Student: The target is large ribosomal subunit protein uL30 from Thermoplasma volcanium.

Target sequence: MLAVIRIRGRTGIKQDIEDTAHLLRLNRINHLVLLQEDAVTKGMLQKVKDYVTWGEIDVDTLEVLLKNRCLFKGRRKLTEEELKDVTGFGSYRDLAKALVDGKIKFSEINDVVPVIRLNPPYKGYEAIKTSYRNGGSAGYRGKDINNLIRRMIIPGVDLNGQREN

Starting minibinder: SSEADDRLYLQLFRKLKANAGASREQHIQWAREAARERGIELSEATIRLYADELMSVIRWNRAEALGLK

In silico complex, binder last:
Amino acid sequence: MLAVIRIRGRTGIKQDIEDTAHLLRLNRINHLVLLQEDAVTKGMLQKVKDYVTWGEIDVDTLEVLLKNRCLFKGRRKLTEEELKDVTGFGSYRDLAKALVDGKIKFSEINDVVPVIRLNPPYKGYEAIKTSYRNGGSAGYRGKDINNLIRRMIIPGVDLNGQREN
Amino acid sequence: SSEADDRLYLQLFRKLKANAGASREQHIQWAREAARERGIELSEATIRLYADELMSVIRWNRAEALGLK
């Protein structure tokens, strides 16, 4: 499962790129979408590569992300009891496992808000106009996407430190 | 990664966005036409899925722009 974050706004953007971002529901900076890994998704990500960053989200990061930032109809966070009633999953960890395993598509989950709104990353992005490969922020970052997401879940908090202990 | 598949999606997205008020049957017909024009063989179930998915995105983007989500 890919997590994709929009890191740049509309300034100077080509229409094909902006339309592709909107097709992905990436309308604002710091918005995250969860996509299945297929040929269509890979083609769209290459088109928007200078405006987003992405990589493979793991179950542990996805669980924390969903618990804290995933909203449902009426912009409400669901308790795990409510989650079971709405989605049939008894916990956010079980939902995260099913998503990473490709058993369900995030945007098709009942009542879900299909875009996750994140805070700006603690200590900022690396450099939004330079590729990740060249020491910036844009494009594919592989499993390093999990480290970035963990700096964006809670305002001013880096959740990566908790895993090292 | 298939350029034909993402180009189909973008072409169809633009067509449906410009005609969001048309019927679901018309949206599905434009999906058939886009696939045929590009020489891509898709099942009827896949054509309907593409039209429905893209309309879901279009409606969500409109609601977000209006602050109604």

Tutor: All structures and binding effects we discuss are predicted by computer, not measured in a laboratory.

Student: After L10D, does the binder bind the target more or less avidly?

Tutor: Far less avidly, the predictions say. The binder's Leu10, in helix 1, rests against target Asp19, and with aspartate no reliable binding pose emerges. Placing one negative charge beside another probably causes repulsion. The starting design remains the parent sequence, the best so far and the basis for the next mutation.

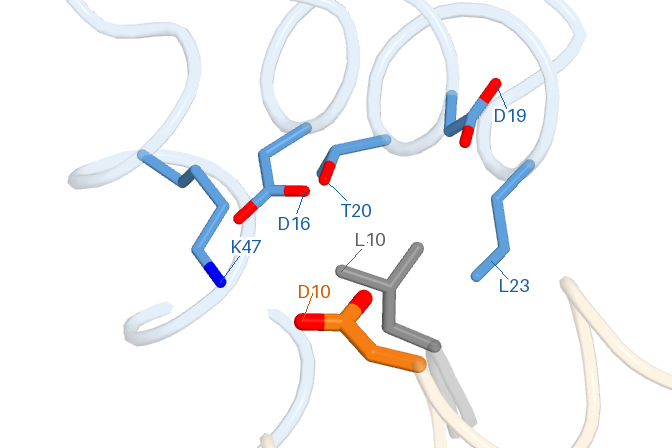
L10D is overlaid on the parent's pose near target Asp16, Asp19 and Leu23, with the old side chain gray, the new one orange and target residues blue. Here and below, any dashes link polar atoms that lie close in one sampled model; only those that persist from model to model count as bonds in the text.

Student: In which direction does F13G push binding?

Tutor: Sharply downward, as modelled. Binder Phe13 lies against target Asp19, His22 and Leu23, while the glycine variant has no dependable placement. Glycine removes that packing surface and may also loosen the helix. Phe13 stays.

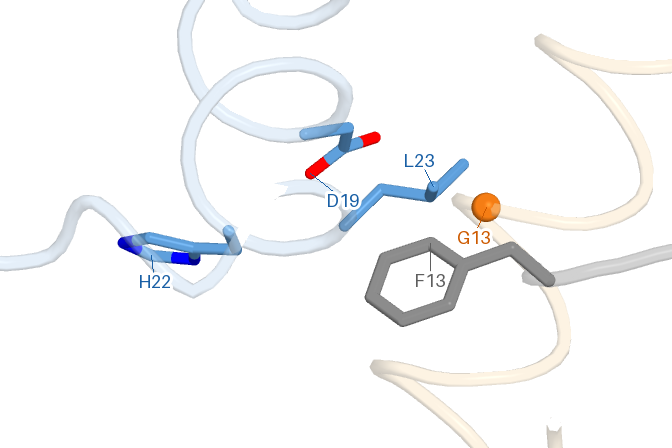
F13G is overlaid on the parent's pose beside target Asp19, His22 and Leu23.

Student: If we swap in the D5F variant, does the binder hold onto the target any differently?

Tutor: Yes, its predicted hold weakens. Asp5, in a binder loop, touches target Val40. Phenylalanine might seem a better partner for valine, but it finds no lasting contact. Although binder Leu10 picks up target Asp16, that apparently fails to compensate, and Asp5 is kept.

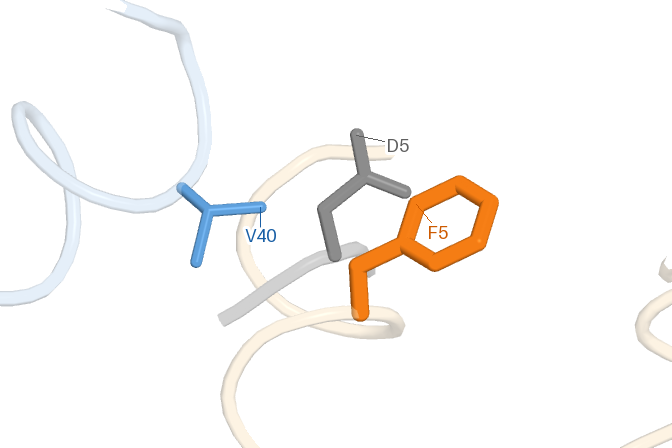
D5F is shown with target Val40.

Student: Is binding impaired by F13W?

Tutor: Yes, severely, in the prediction. Where phenylalanine fits against target Asp19, His22 and Leu23, tryptophan gives no convincing complex. Its double ring may be too bulky here, so the parent sequence stands.

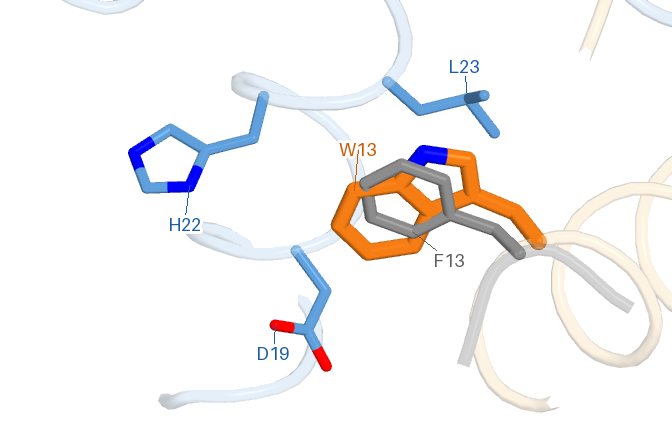
F13W is shown with target Asp19, His22 and Leu23.

Student: After R14T, is binding more or less avid?

Tutor: Much less avid, by the computation. Binder Arg14, in helix 1, forms salt bridges with target Asp16 and Asp19. Threonine is short and uncharged, which plausibly explains why the variant finds no clear pose. Arginine is retained.

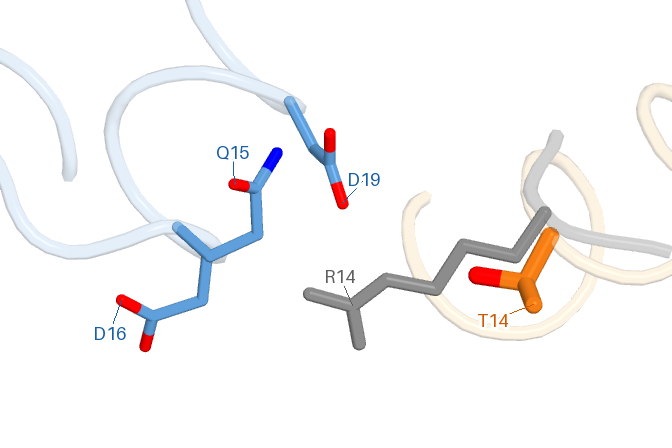
R14T is shown with target Gln15, Asp16 and Asp19.

Student: Which way does R14N push binding?

Tutor: Steeply downward in the model. The two salt bridges again give way to an uncertain placement. Asparagine can form hydrogen bonds, but polarity alone seems insufficient for the target's acidic pair. The mutation is dropped.

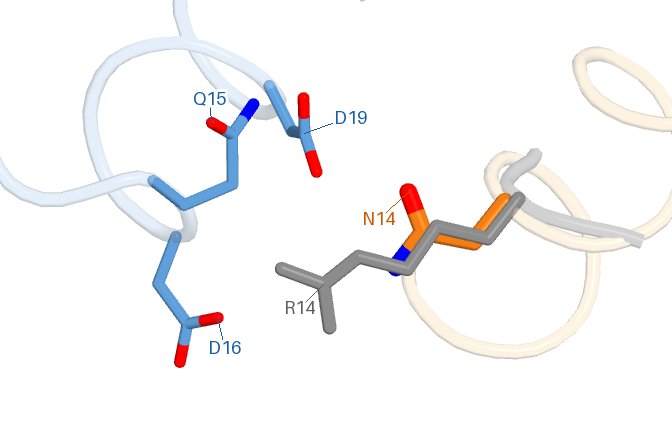
R14N is overlaid on the parent's pose near target Gln15, Asp16 and Asp19.

Student: Does the N61Y variant hold on any differently?

Tutor: Yes, it is predicted to lose much of its hold. Binder Asn61, in helix 3, hydrogen-bonds to target Asn27 and the backbone of target His22. Tyrosine leaves no trustworthy pose, probably because its large ring cannot reproduce the bonding geometry of a compact amide. Asn61 stays.

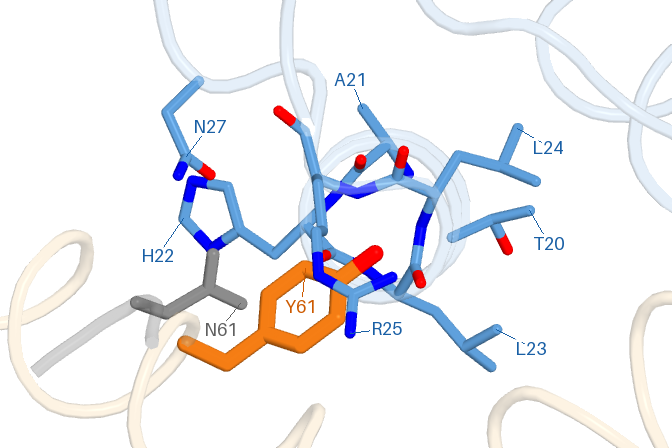
N61Y is overlaid on the parent's pose near target His22, Leu23, Arg25 and Asn27.

Student: Is binding impaired by D6L?

Tutor: No, predicted binding is about preserved. Binder Asp6, in helix 1, sits against target Gly43, and so does leucine, while binder Leu10 gains contact with target Leu23. The charge seems dispensable in this setting, but with no clear benefit the parent sequence is unchanged.

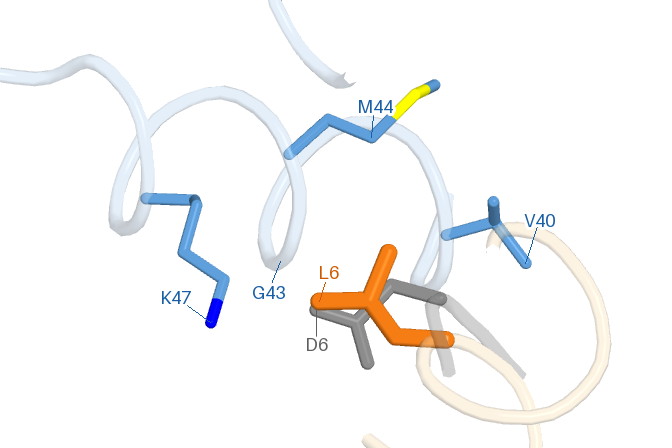
D6L is shown with target Val40, Gly43, Met44 and Lys47.

Student: After F13H, does the binder bind more or less avidly?

Tutor: Far less avidly, as computed. Phenylalanine's contacts with target Asp19, His22 and Leu23 give way to an unreliable pose. Histidine is aromatic, but smaller and more polar, and likely a poor partner for that leucine. Phe13 remains.

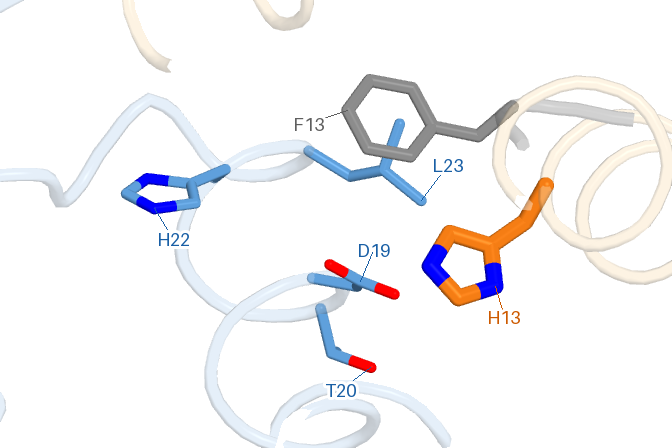
F13H is shown with target Asp19, Thr20, His22 and Leu23.

Student: In which direction does S1D push binding?

Tutor: Downward, the model suggests. Neither serine nor aspartate at the binder's first position touches the target consistently, so the contacts don't explain the decline. Ser1 is kept.

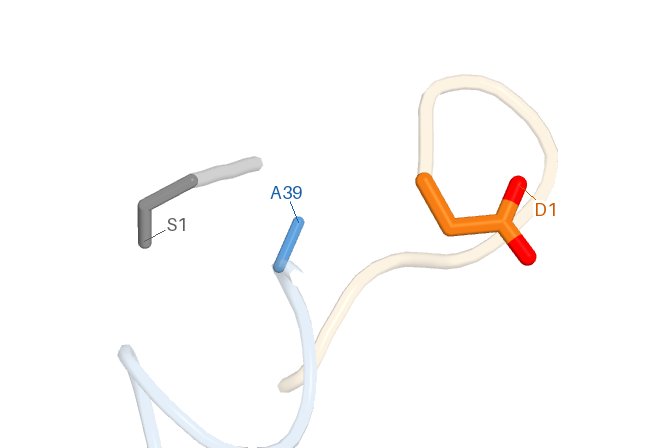
S1D is shown near target Ala39, with the parent overlaid on the variant's pose.

Student: If we swap in L49R, does the hold change?

Tutor: Yes, the binder is expected to hold on better. Its Leu49, in helix 3, has no stable contact with the target, and arginine lands near target Lys105. Like charges ordinarily repel, so this contact doesn't account for the gain. L49R joins the parent sequence.

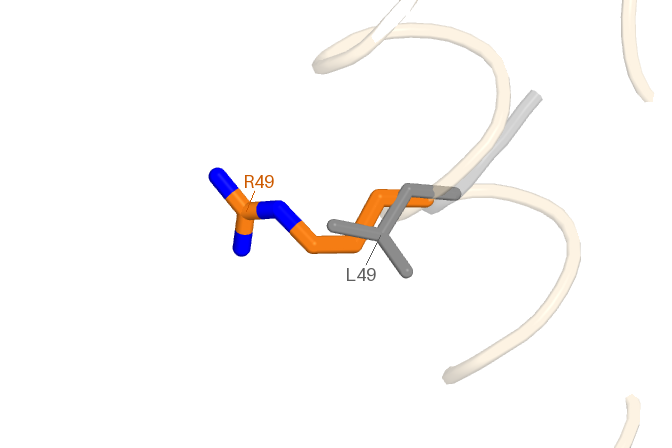
L49R is shown with no target residue close enough to be drawn.

Student: Is binding impaired by R14K?

Tutor: Yes, heavily, according to the prediction. Arginine bridges both Asp16 and Asp19 on the target, whereas lysine bridges Asp16 and merely leans on Asp19. Together with the threonine and asparagine rounds, this suggests the site needs both positive charge and arginine's broad, forked tip. Arg14 stays.

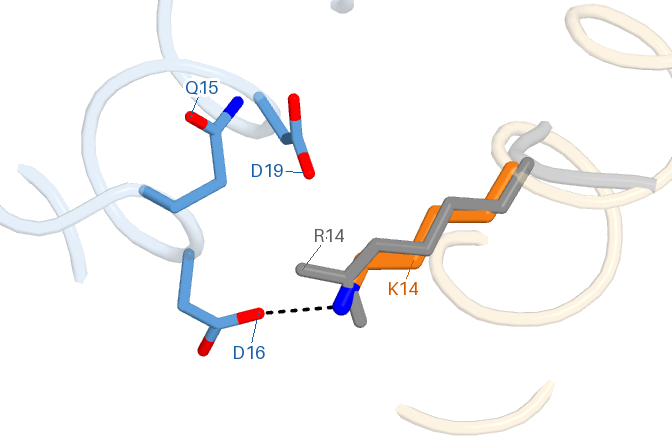
R14K is shown with target Gln15, Asp16 and Asp19.

Student: After K69Q, is binding more or less avid?

Tutor: More avid, it seems from the model. In the current parent sequence, the binder's terminal Lys69 makes no persistent contact, while Gln69 hydrogen-bonds through its backbone to target Arg75. Removing a positive charge may ease that approach, though the starting design makes the same bond with lysine. K69Q is carried forward.

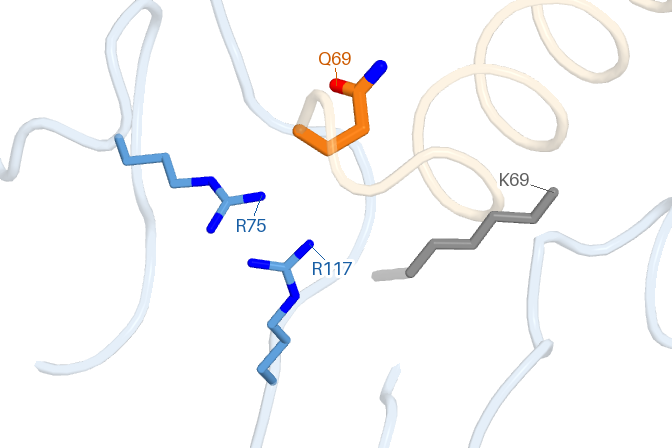
K69Q is shown near target Arg75 and Arg117, with the parent overlaid on the variant's pose.

Student: Which way does V57A push binding?

Tutor: Nowhere much; predicted binding stays put. Binder Val57, in helix 3, touches target Leu23 and Arg25. Alanine keeps only Arg25, and elsewhere binder Ser2 meets target Ala39. Valine's extra bulk appears nonessential, but the parent sequence retains it.

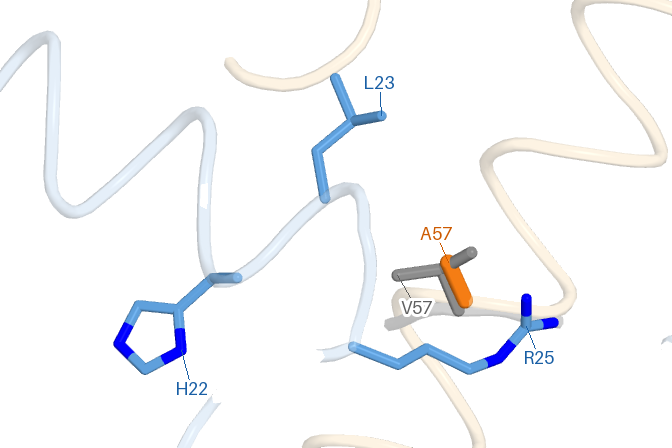
V57A is shown with target His22, Leu23 and Arg25.

Student: Does the Y50F variant hold onto the target any differently?

Tutor: Yes, its computed hold improves. Binder Tyr50, in helix 3, only grazes target Val40, and phenylalanine has no regular target contact. Elsewhere, binder Lys17 gains a salt bridge to target Asp19, and binder Glu53 is no longer close to the like-charged target Glu108. Losing the hydroxyl may help indirectly, by adjusting how the helices sit. Y50F enters the parent sequence.

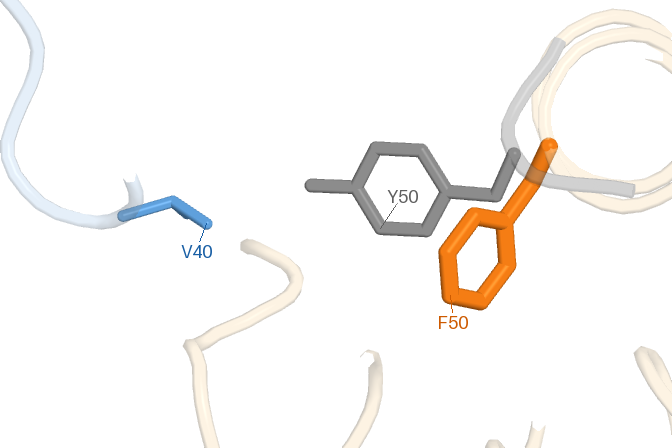
Y50F is shown with target Val40.

Student: Is binding impaired by F13Y?

Tutor: No, it's roughly preserved in the prediction. Tyrosine keeps target Leu23 but gives up Asp19 and His22, and binder Leu54 loses its own contact with Leu23. A six-membered aromatic ring against that leucine may be what matters most. The parent sequence keeps Phe13.

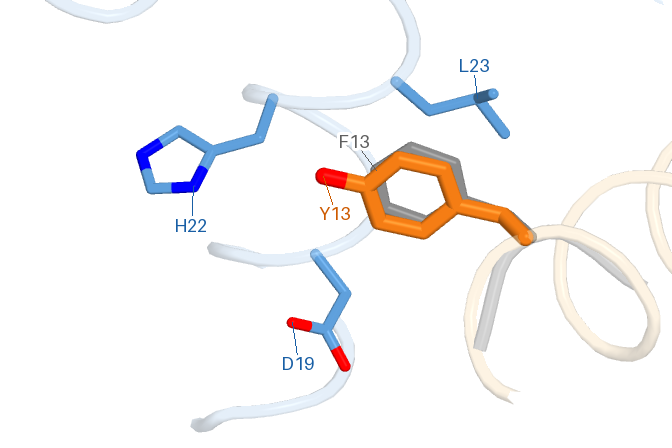
F13Y is shown with target Asp19, His22 and Leu23.

Student: With D6L on the current parent sequence, does the binder bind more or less avidly?

Tutor: Less avidly, as modelled. Leucine contacts target Met44, whereas aspartate touches Gly43. Binder Tyr9, Phe13 and Leu54 lose target Met44, Asp19 and Leu23 respectively, and binder Glu53 again nears target Glu108. Leucine may nudge the whole interface, so a mutation that is neutral in one background can be costly in another. Asp6 stays.

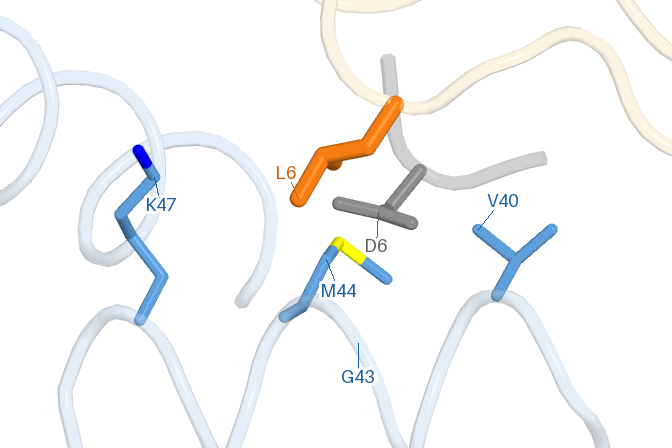
D6L is shown with target Val40, Gly43, Met44 and Lys47.

Student: In which direction does E53I push binding?

Tutor: Far downward, the computation indicates. Binder Glu53, in helix 3, makes a salt bridge with target Lys105, and with isoleucine no credible pose appears. Losing that charge pair is the likely cause. Glu53 is retained.

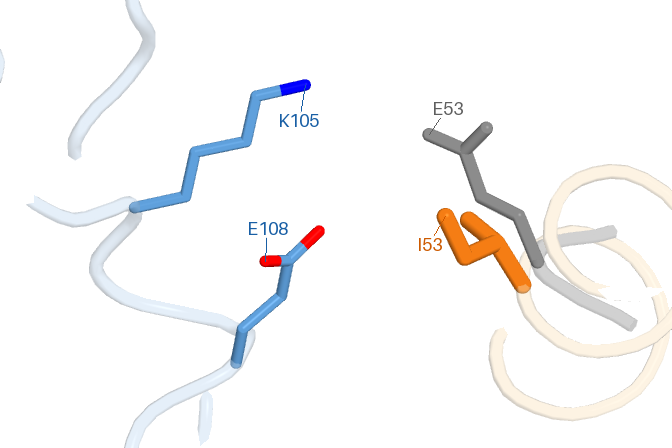
E53I is shown with target Lys105 and Glu108.

Student: If we swap F13W into the current parent sequence, does it hold on any differently?

Tutor: Yes, it is predicted to hold less well, though the drop is milder than in the earlier F13W round. Tryptophan touches target Asp19, His22 and Leu23 just as phenylalanine does, but binder Lys17 loses its salt bridge to Asp19. The larger ring may crowd that neighboring pair. Phe13 stays.

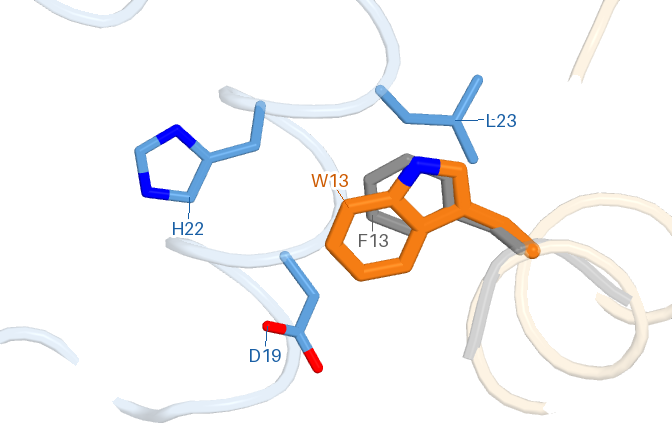
F13W is shown with target Asp19, His22 and Leu23.

Student: Which design is best overall?

Tutor: The one with L49R+Y50F+K69Q, which is predicted to bind far better than the start and has a confidently modelled interface.

Its sequence is: SSEADDRLYLQLFRKLKANAGASREQHIQWAREAARERGIELSEATIRRFADELMSVIRWNRAEALGLQ

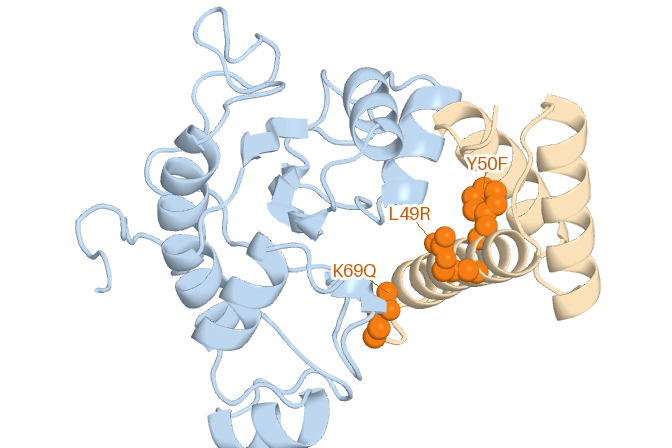
The whole final complex shows the target in pale blue and the binder in pale orange, with the L49R+Y50F+K69Q side chains as orange spheres.

Student: So what does this target want from a binder?

Tutor: On binder helix 1, the predictions favor positive charge facing the target's acidic patch: arginine at 14 to span Asp16 and Asp19, supported by Lys17. Beside them they favor leucine at 10 and phenylalanine at 13, with tyrosine tolerated at 13. Binder Tyr9, Phe13, Leu54 and Val57 surround target Leu23, though alanine also serves at 57.

On helix 3, they favor glutamate at 53 for target Lys105, and a compact asparagine at 61 for target His22 and Asn27. Binder Ser56 and Trp60 meet target Arg25, Trp60 also covers target Val113 to Val115, and binder Glu64 bonds to target Asn27, but no round tests those three positions. The binder's Arg49, Phe50 and Gln69 each improve predicted binding, possibly indirectly.

The predictions argue against aspartate at 1 or 10, phenylalanine at 5, leucine at 6 in the best design, glycine, histidine or tryptophan at 13, isoleucine at 53 and tyrosine at 61. They also disfavor replacing binder Arg14, even with lysine.